Student: The target is flavin reductase from Micromonospora: MRRPHLPLRPLWICAACARPWPCGEARVDLVRRYADDPAGLAGHLAGLLREATTDLDWICPEPPDPATIRRRFLGWSERMRHG

The starting design is a 94-residue minibinder: SAVKEMVEILKKVAKIYDKLIKIIRKIKKNPKLSKKVKVVGKLVDRMLKVAKTEPPKKAVKKMKKLYKKIEKVAKAILRGGDDGSDEELEELLN

Structure prediction before any mutation:
Amino acid sequence: MRRPHLPLRPLWICAACARPWPCGEARVDLVRRYADDPAGLAGHLAGLLREATTDLDWICPEPPDPATIRRRFLGWSERMRHG
Amino acid sequence: SAVKEMVEILKKVAKIYDKLIKIIRKIKKNPKLSKKVKVVGKLVDRMLKVAKTEPPKKAVKKMKKLYKKIEKVAKAILRGGDDGSDEELEELLN
Repeated sequence: MRRPHLPLRPLWICAACARPWPCGEARVDLVRRYADDPAGLAGHLAGLLREATTDLDWICPEPPDPATIRRRFLGWSERMRHG
Repeated sequence: SAVKEMVEILKKVAKIYDKLIKIIRKIKKNPKLSKKVKVVGKLVDRMLKVAKTEPPKKAVKKMKKLYKKIEKVAKAILRGGDDGSDEELEELLN
């Protein structure tokens, strides 16, 4: 079985490749999983964004920049849908 | 491989946070404990930057050194401890 590219909480790095989650492989997997449900993908990612913001606010020395973390979780999905 | 070693170190850090988060949820405004938690956060942030930007073999070496510092501060937090001065904390951040 392939290693799942899932977030390692509360750090929100990929448990398979150590890149910030969602990593490239996780993004591909999410797009495939939600191929027929782009609104569902957006909702799922918005929920994960809220969880990640909470975790990183607790562990990081500064609160995460809202625009940057929003782009990390939500911005890429709009580009992959068109690309 | 070096990437697998990086993941294993990060998993150990995540397990430390499992223990710390439970204690932090019960924190009542203890300034010494809050300061130590911030030091752990700075060391973890440094580790994540190393993991993102360094070649894996080099990153593992730096992450191992950082993990030792993180573990030291985390043990002090878990003891509820008074065993860290501002000078010791600054030394760990350098």

How does it sit?

Tutor: All structures and binding changes here are computed predictions, not laboratory measurements. The binder's first helix runs from V3, against target C17, to I24 and R25, against target W58, covering target L8, L11, I13 and A18 along the way. Its second helix meets target P61 and P20.

Student: The first candidate is G41Y, in the second helix, where glycine grazes target I59 and P61. Is it harmful or helpful?

Tutor: Harmful, the predictions suggest. No reliable pose emerges, but a tyrosine ring may be too bulky so near the target. The starting design remains the parent, the best so far, on which each candidate is built.

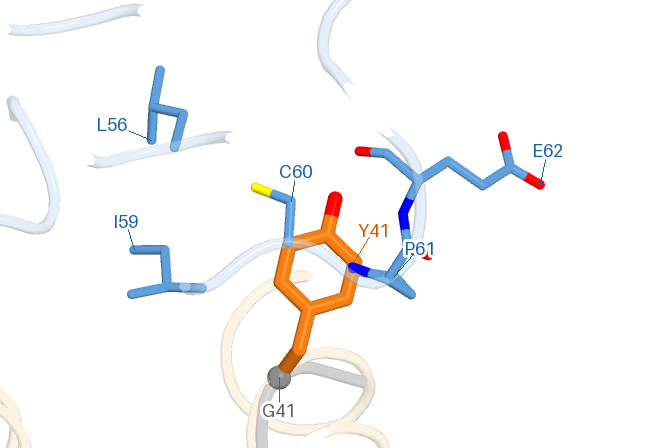
G41Y laid onto the parent's pose, with the old side chain gray, the new one orange, and target L56, I59, C60, P61 and E62 blue. Throughout, dashed lines are the polar contacts of just the one model drawn; some don't hold up in repeat predictions, and the text doesn't count them.

Student: Binder S1, in a loop, has no lasting contact, while K11 in the first helix rests on target L8. Would S1N with K11L be preferred over the parent?

Tutor: No, the parent is predicted to bind better. The candidate's placement is uncertain, and neither mutation can be blamed alone.

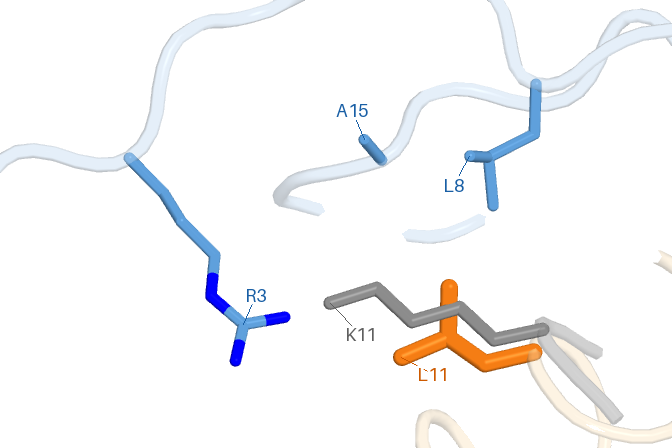
K11L with target R3, L8 and A15.

Student: Compared with the parent, does K11M alone, changing that same contact with target L8, improve binding?

Tutor: No, predicted binding declines sharply, with no dependable pose. Both hydrophobic replacements appear in weaker candidates, so lysine's charged tip may matter, though its contact doesn't show why.

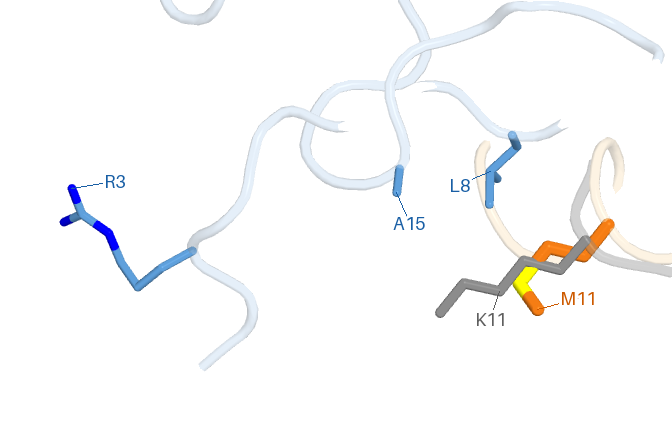
K11M with target R3, L8 and A15.

Student: Binder Y17, in the first helix, lies against target P10, L11 and I59. Is it fair to say Y17F outperforms the parent?

Tutor: No, it is predicted to underperform. Phenylalanine lacks only the hydroxyl, which suggests that group matters, but there is no trustworthy pose to explain how.

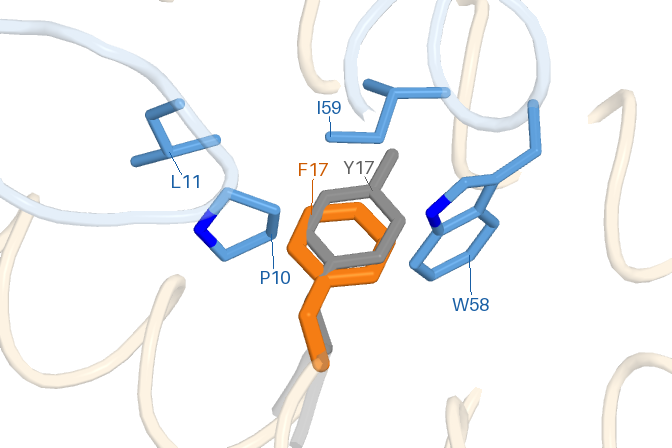
Y17F with target P10, L11, W58 and I59.

Student: Binder L10, also in the first helix, touches target L11, I13 and A18. Is the binder improved by L10W?

Tutor: It appears not; modelled binding worsens and the pose is unresolved. Tryptophan may be too large for this hydrophobic patch.

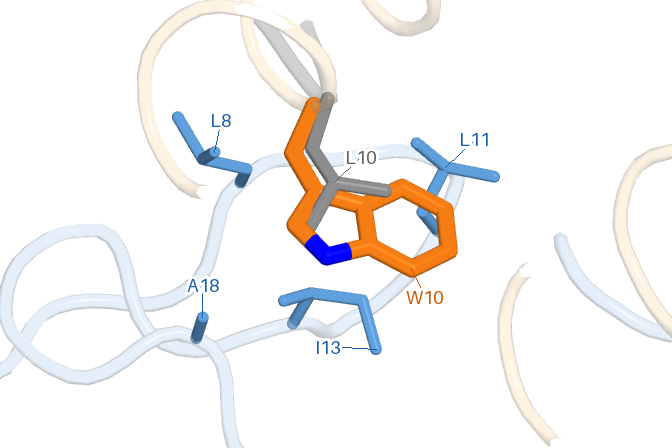
L10W with target L8, L11, I13 and A18.

Student: Does L10I, facing the same patch, help or harm?

Tutor: It is predicted to harm, again without a clear pose. Isoleucine matches leucine in size but branches next to the backbone, which may suit the helix or the patch less well.

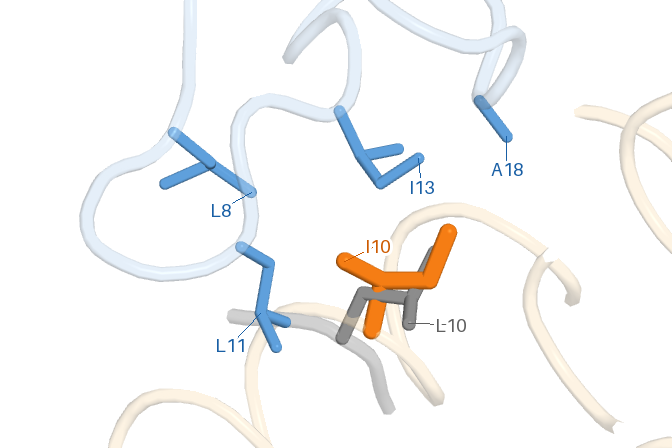
L10I with target L8, L11, I13 and A18.

Student: Would Y17W, replacing the tyrosine on target P10, L11 and I59, be preferred over the parent?

Tutor: No, the parent is expected to bind far better. The candidate cannot be placed reliably. With phenylalanine also weaker, an aromatic ring alone seems insufficient here.

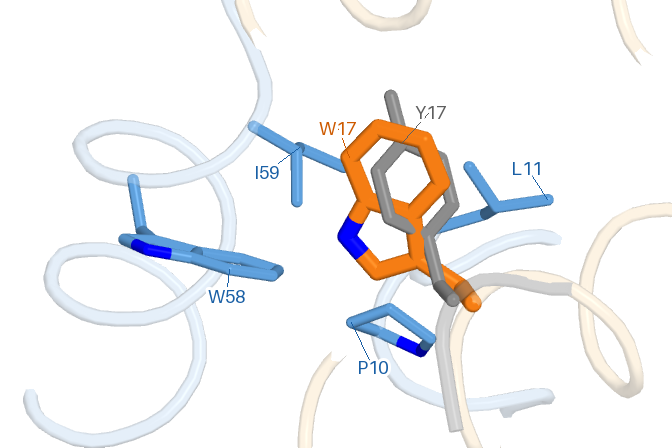
Y17W with target P10, L11, W58 and I59.

Student: Binder D45, in the second helix, sits against target P61. Does D45V improve binding relative to the parent?

Tutor: Yes, predicted binding improves greatly. Valine settles against target C60. Aspartate is costly to shield from water, so a small nonpolar side chain probably suits this loop better. This candidate becomes the parent.

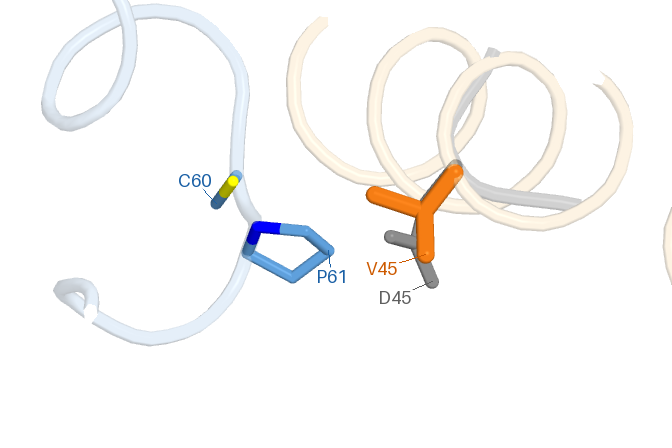
D45V with target C60 and P61.

Student: Binder M6, in the first helix, contacts target A18, and K38, in the second, brushes target P61. Does M6Y with K38M outperform the new parent?

Tutor: No, computed performance is on par. The binder sits differently, and neither new residue keeps a steady contact, so the tie says little about their fit in the earlier pose. Neither is kept.

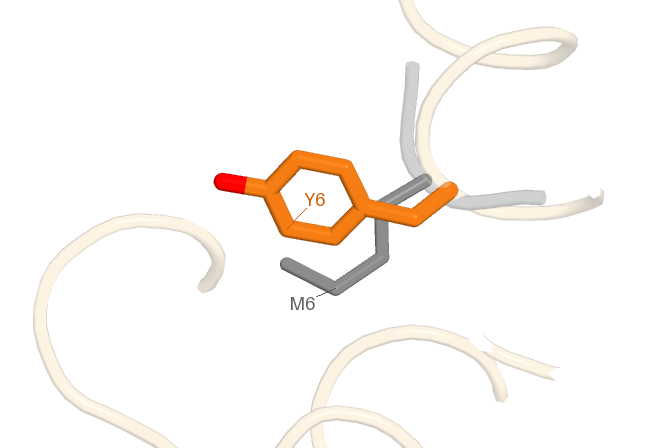
M6Y, with the parent binder laid onto the new pose and no target residue near enough to draw.

Student: In the second helix, K38 only skims target P61, as A51 does target A18. Is the binder improved by K38E with A51R?

Tutor: It appears not; predicted binding is much worse. Binder E38 still skims target P61. Binder R51 leans on target A18 and hydrogen-bonds to the backbone of target C17, but lies near the positive charge of target R19. Binder M6, V45 and K52 lose their packing. Repulsion and crowding may outweigh the new bond, though K38E could contribute.

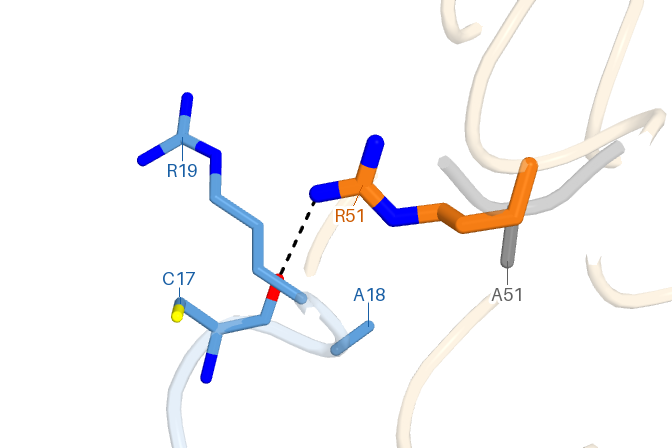
A51R with target C17, A18 and R19.

Student: Binder I21, in the first helix, has no consistent target contact. Is I21K harmful or helpful?

Tutor: Helpful, according to the prediction. Lysine lies against target W58, and elsewhere binder K52 gains a backbone hydrogen bond to target R19. A long chain with a positive tip can pair well with an aromatic face, which may explain the gain. I21K joins D45V in the parent.

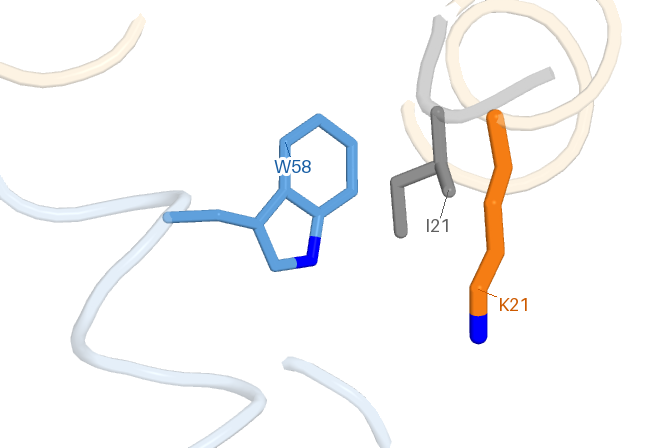
I21K with target W58.

Student: In the first helix, L10 now touches target L11 and I13, and A14 touches target L8. Would L10V with A14S be preferred?

Tutor: No, the parent is predicted to bind better. Valine reaches target L8, L11 and I13, serine hydrogen-bonds to the backbone of target R9, and binder V44 picks up target L11. These added contacts don't explain the decline. Possibly it matters that both new residues favor helices less than those they replace.

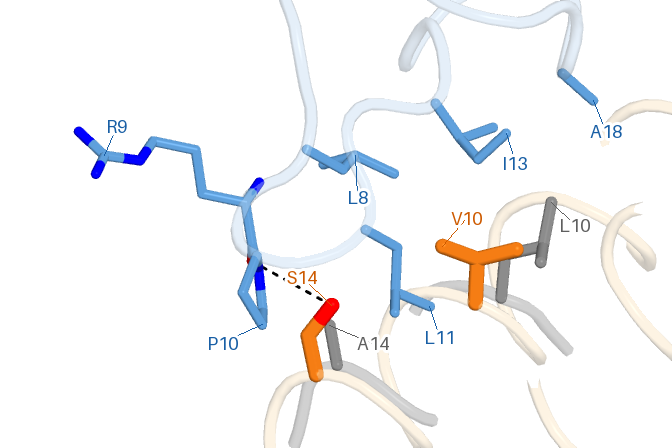
L10V and A14S with target L8, R9, P10, L11, I13 and A18.

Student: With binder A14 on target L8 and binder K38 just reaching target P61, does A14L plus K38F improve on the parent?

Tutor: No, computed binding falls steeply, leaving no credible pose. Leucine may overfill the space alanine occupies, but its effect cannot be separated from that of K38F.

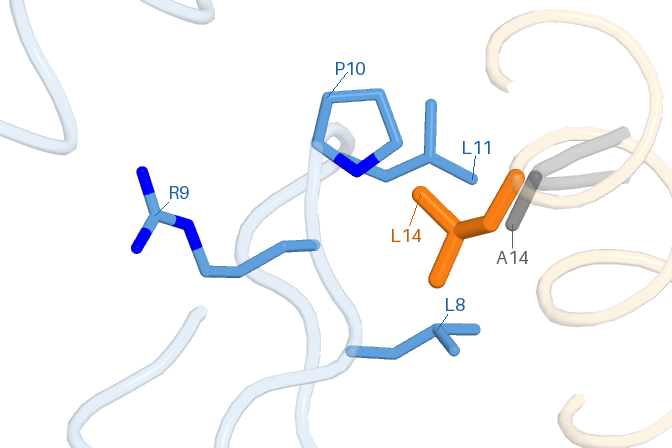
A14L laid onto the parent's pose, with target L8, R9, P10 and L11.

Student: Binder L10 meets target L11 and I13, while V37, in the second helix, has no stable contact. Is it true that L10F with V37F outperforms the parent?

Tutor: Yes, it is predicted to do so. Binder F10 keeps both contacts, and F37 reaches target W58. Extra packing around that tryptophan is a plausible reason, and phenylalanine may fit position 10 better than the other replacements, but neither mutation can take sole credit. Both pass into the parent.

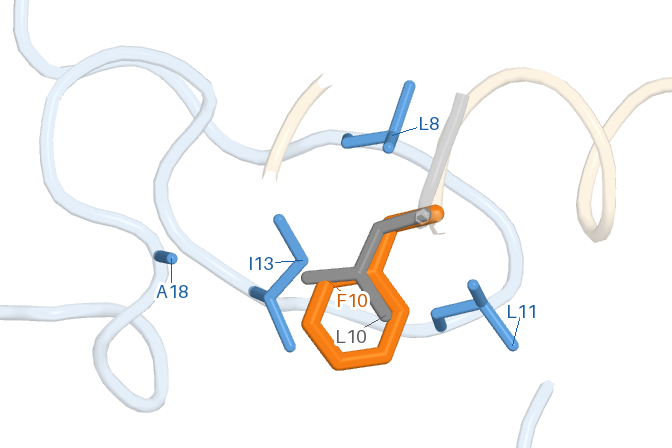
L10F with target L8, L11, I13 and A18.

Student: Binder G41 still lightly touches target I59 and P61. Is the binder improved by G41A?

Tutor: It appears not; modelled binding worsens greatly, although alanine contacts target C60 and P61. As tyrosine is also unfavorable, the helix probably needs to approach this loop without a side chain in the way.

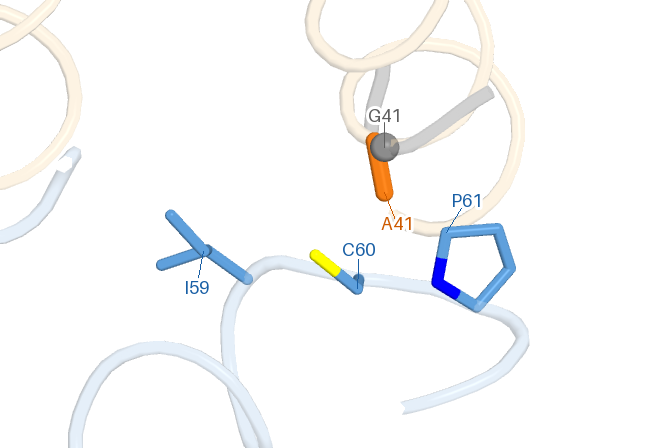
G41A with target I59, C60 and P61.

Student: In the first helix, V3 rests on target C17 and I24 on target W58. Is V3L with I24M harmful or helpful?

Tutor: Neither, apparently; predicted binding is about the same. Leucine only grazes target C17, methionine stays on target W58, and binder F10 gains target A18. These small shifts may cancel. The parent stays.

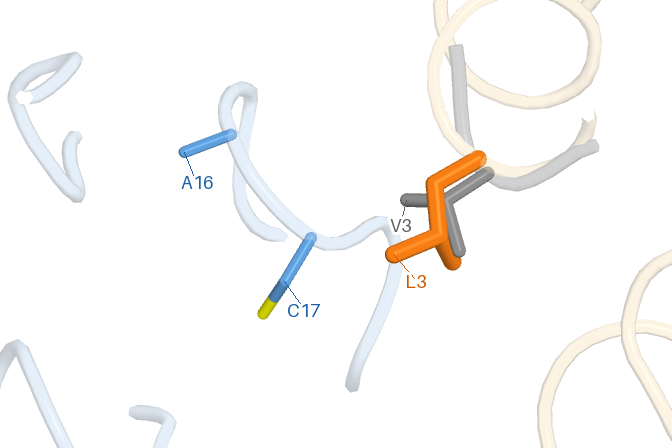
V3L with target A16 and C17.

Student: Which design is best overall?

Tutor: The one carrying L10F, I21K, V37F and D45V. It is predicted to bind far better than the start, with a confidently modelled interface. Its sequence is: SAVKEMVEIFKKVAKIYDKLKKIIRKIKKNPKLSKKFKVVGKLVVRMLKVAKTEPPKKAVKKMKKLYKKIEKVAKAILRGGDDGSDEELEELLN

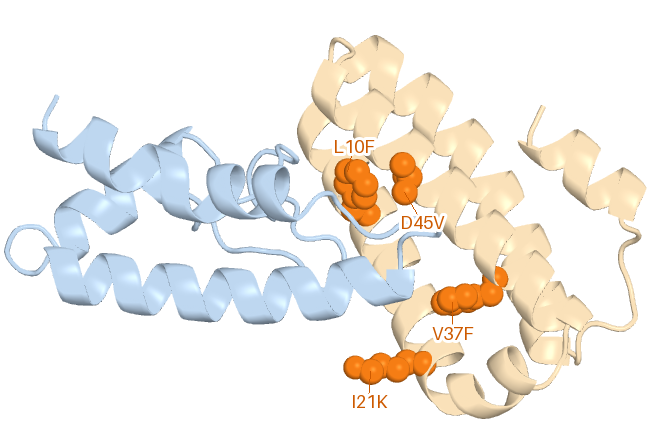
The final complex, with the target pale blue, the binder pale orange, and side chains that differ from the start as orange spheres.

Student: What does this target want from a binder?

Tutor: The predictions favor a largely nonpolar first-helix face along the target's loop from L8 to A18, supplied by binder V3, M6, V7, F10, V13 and A14, with lysine kept at 11 and tyrosine at 17. They favor surrounding target W58 with aromatic and long side chains: binder Y17, K21, I24 and F37. Opposite target C60 and P61, they prefer glycine at binder position 41 and valine over aspartate at 45, while binder K42 and K52 rest on target P61 and P20.

They disfavor adding a side chain at binder position 41, swapping the ring at 17, or placing methionine at 11 or tryptophan or isoleucine at 10. More tentatively, since those mutations come in pairs, they argue against enlarging binder A14 or bringing another positive charge beside target R19.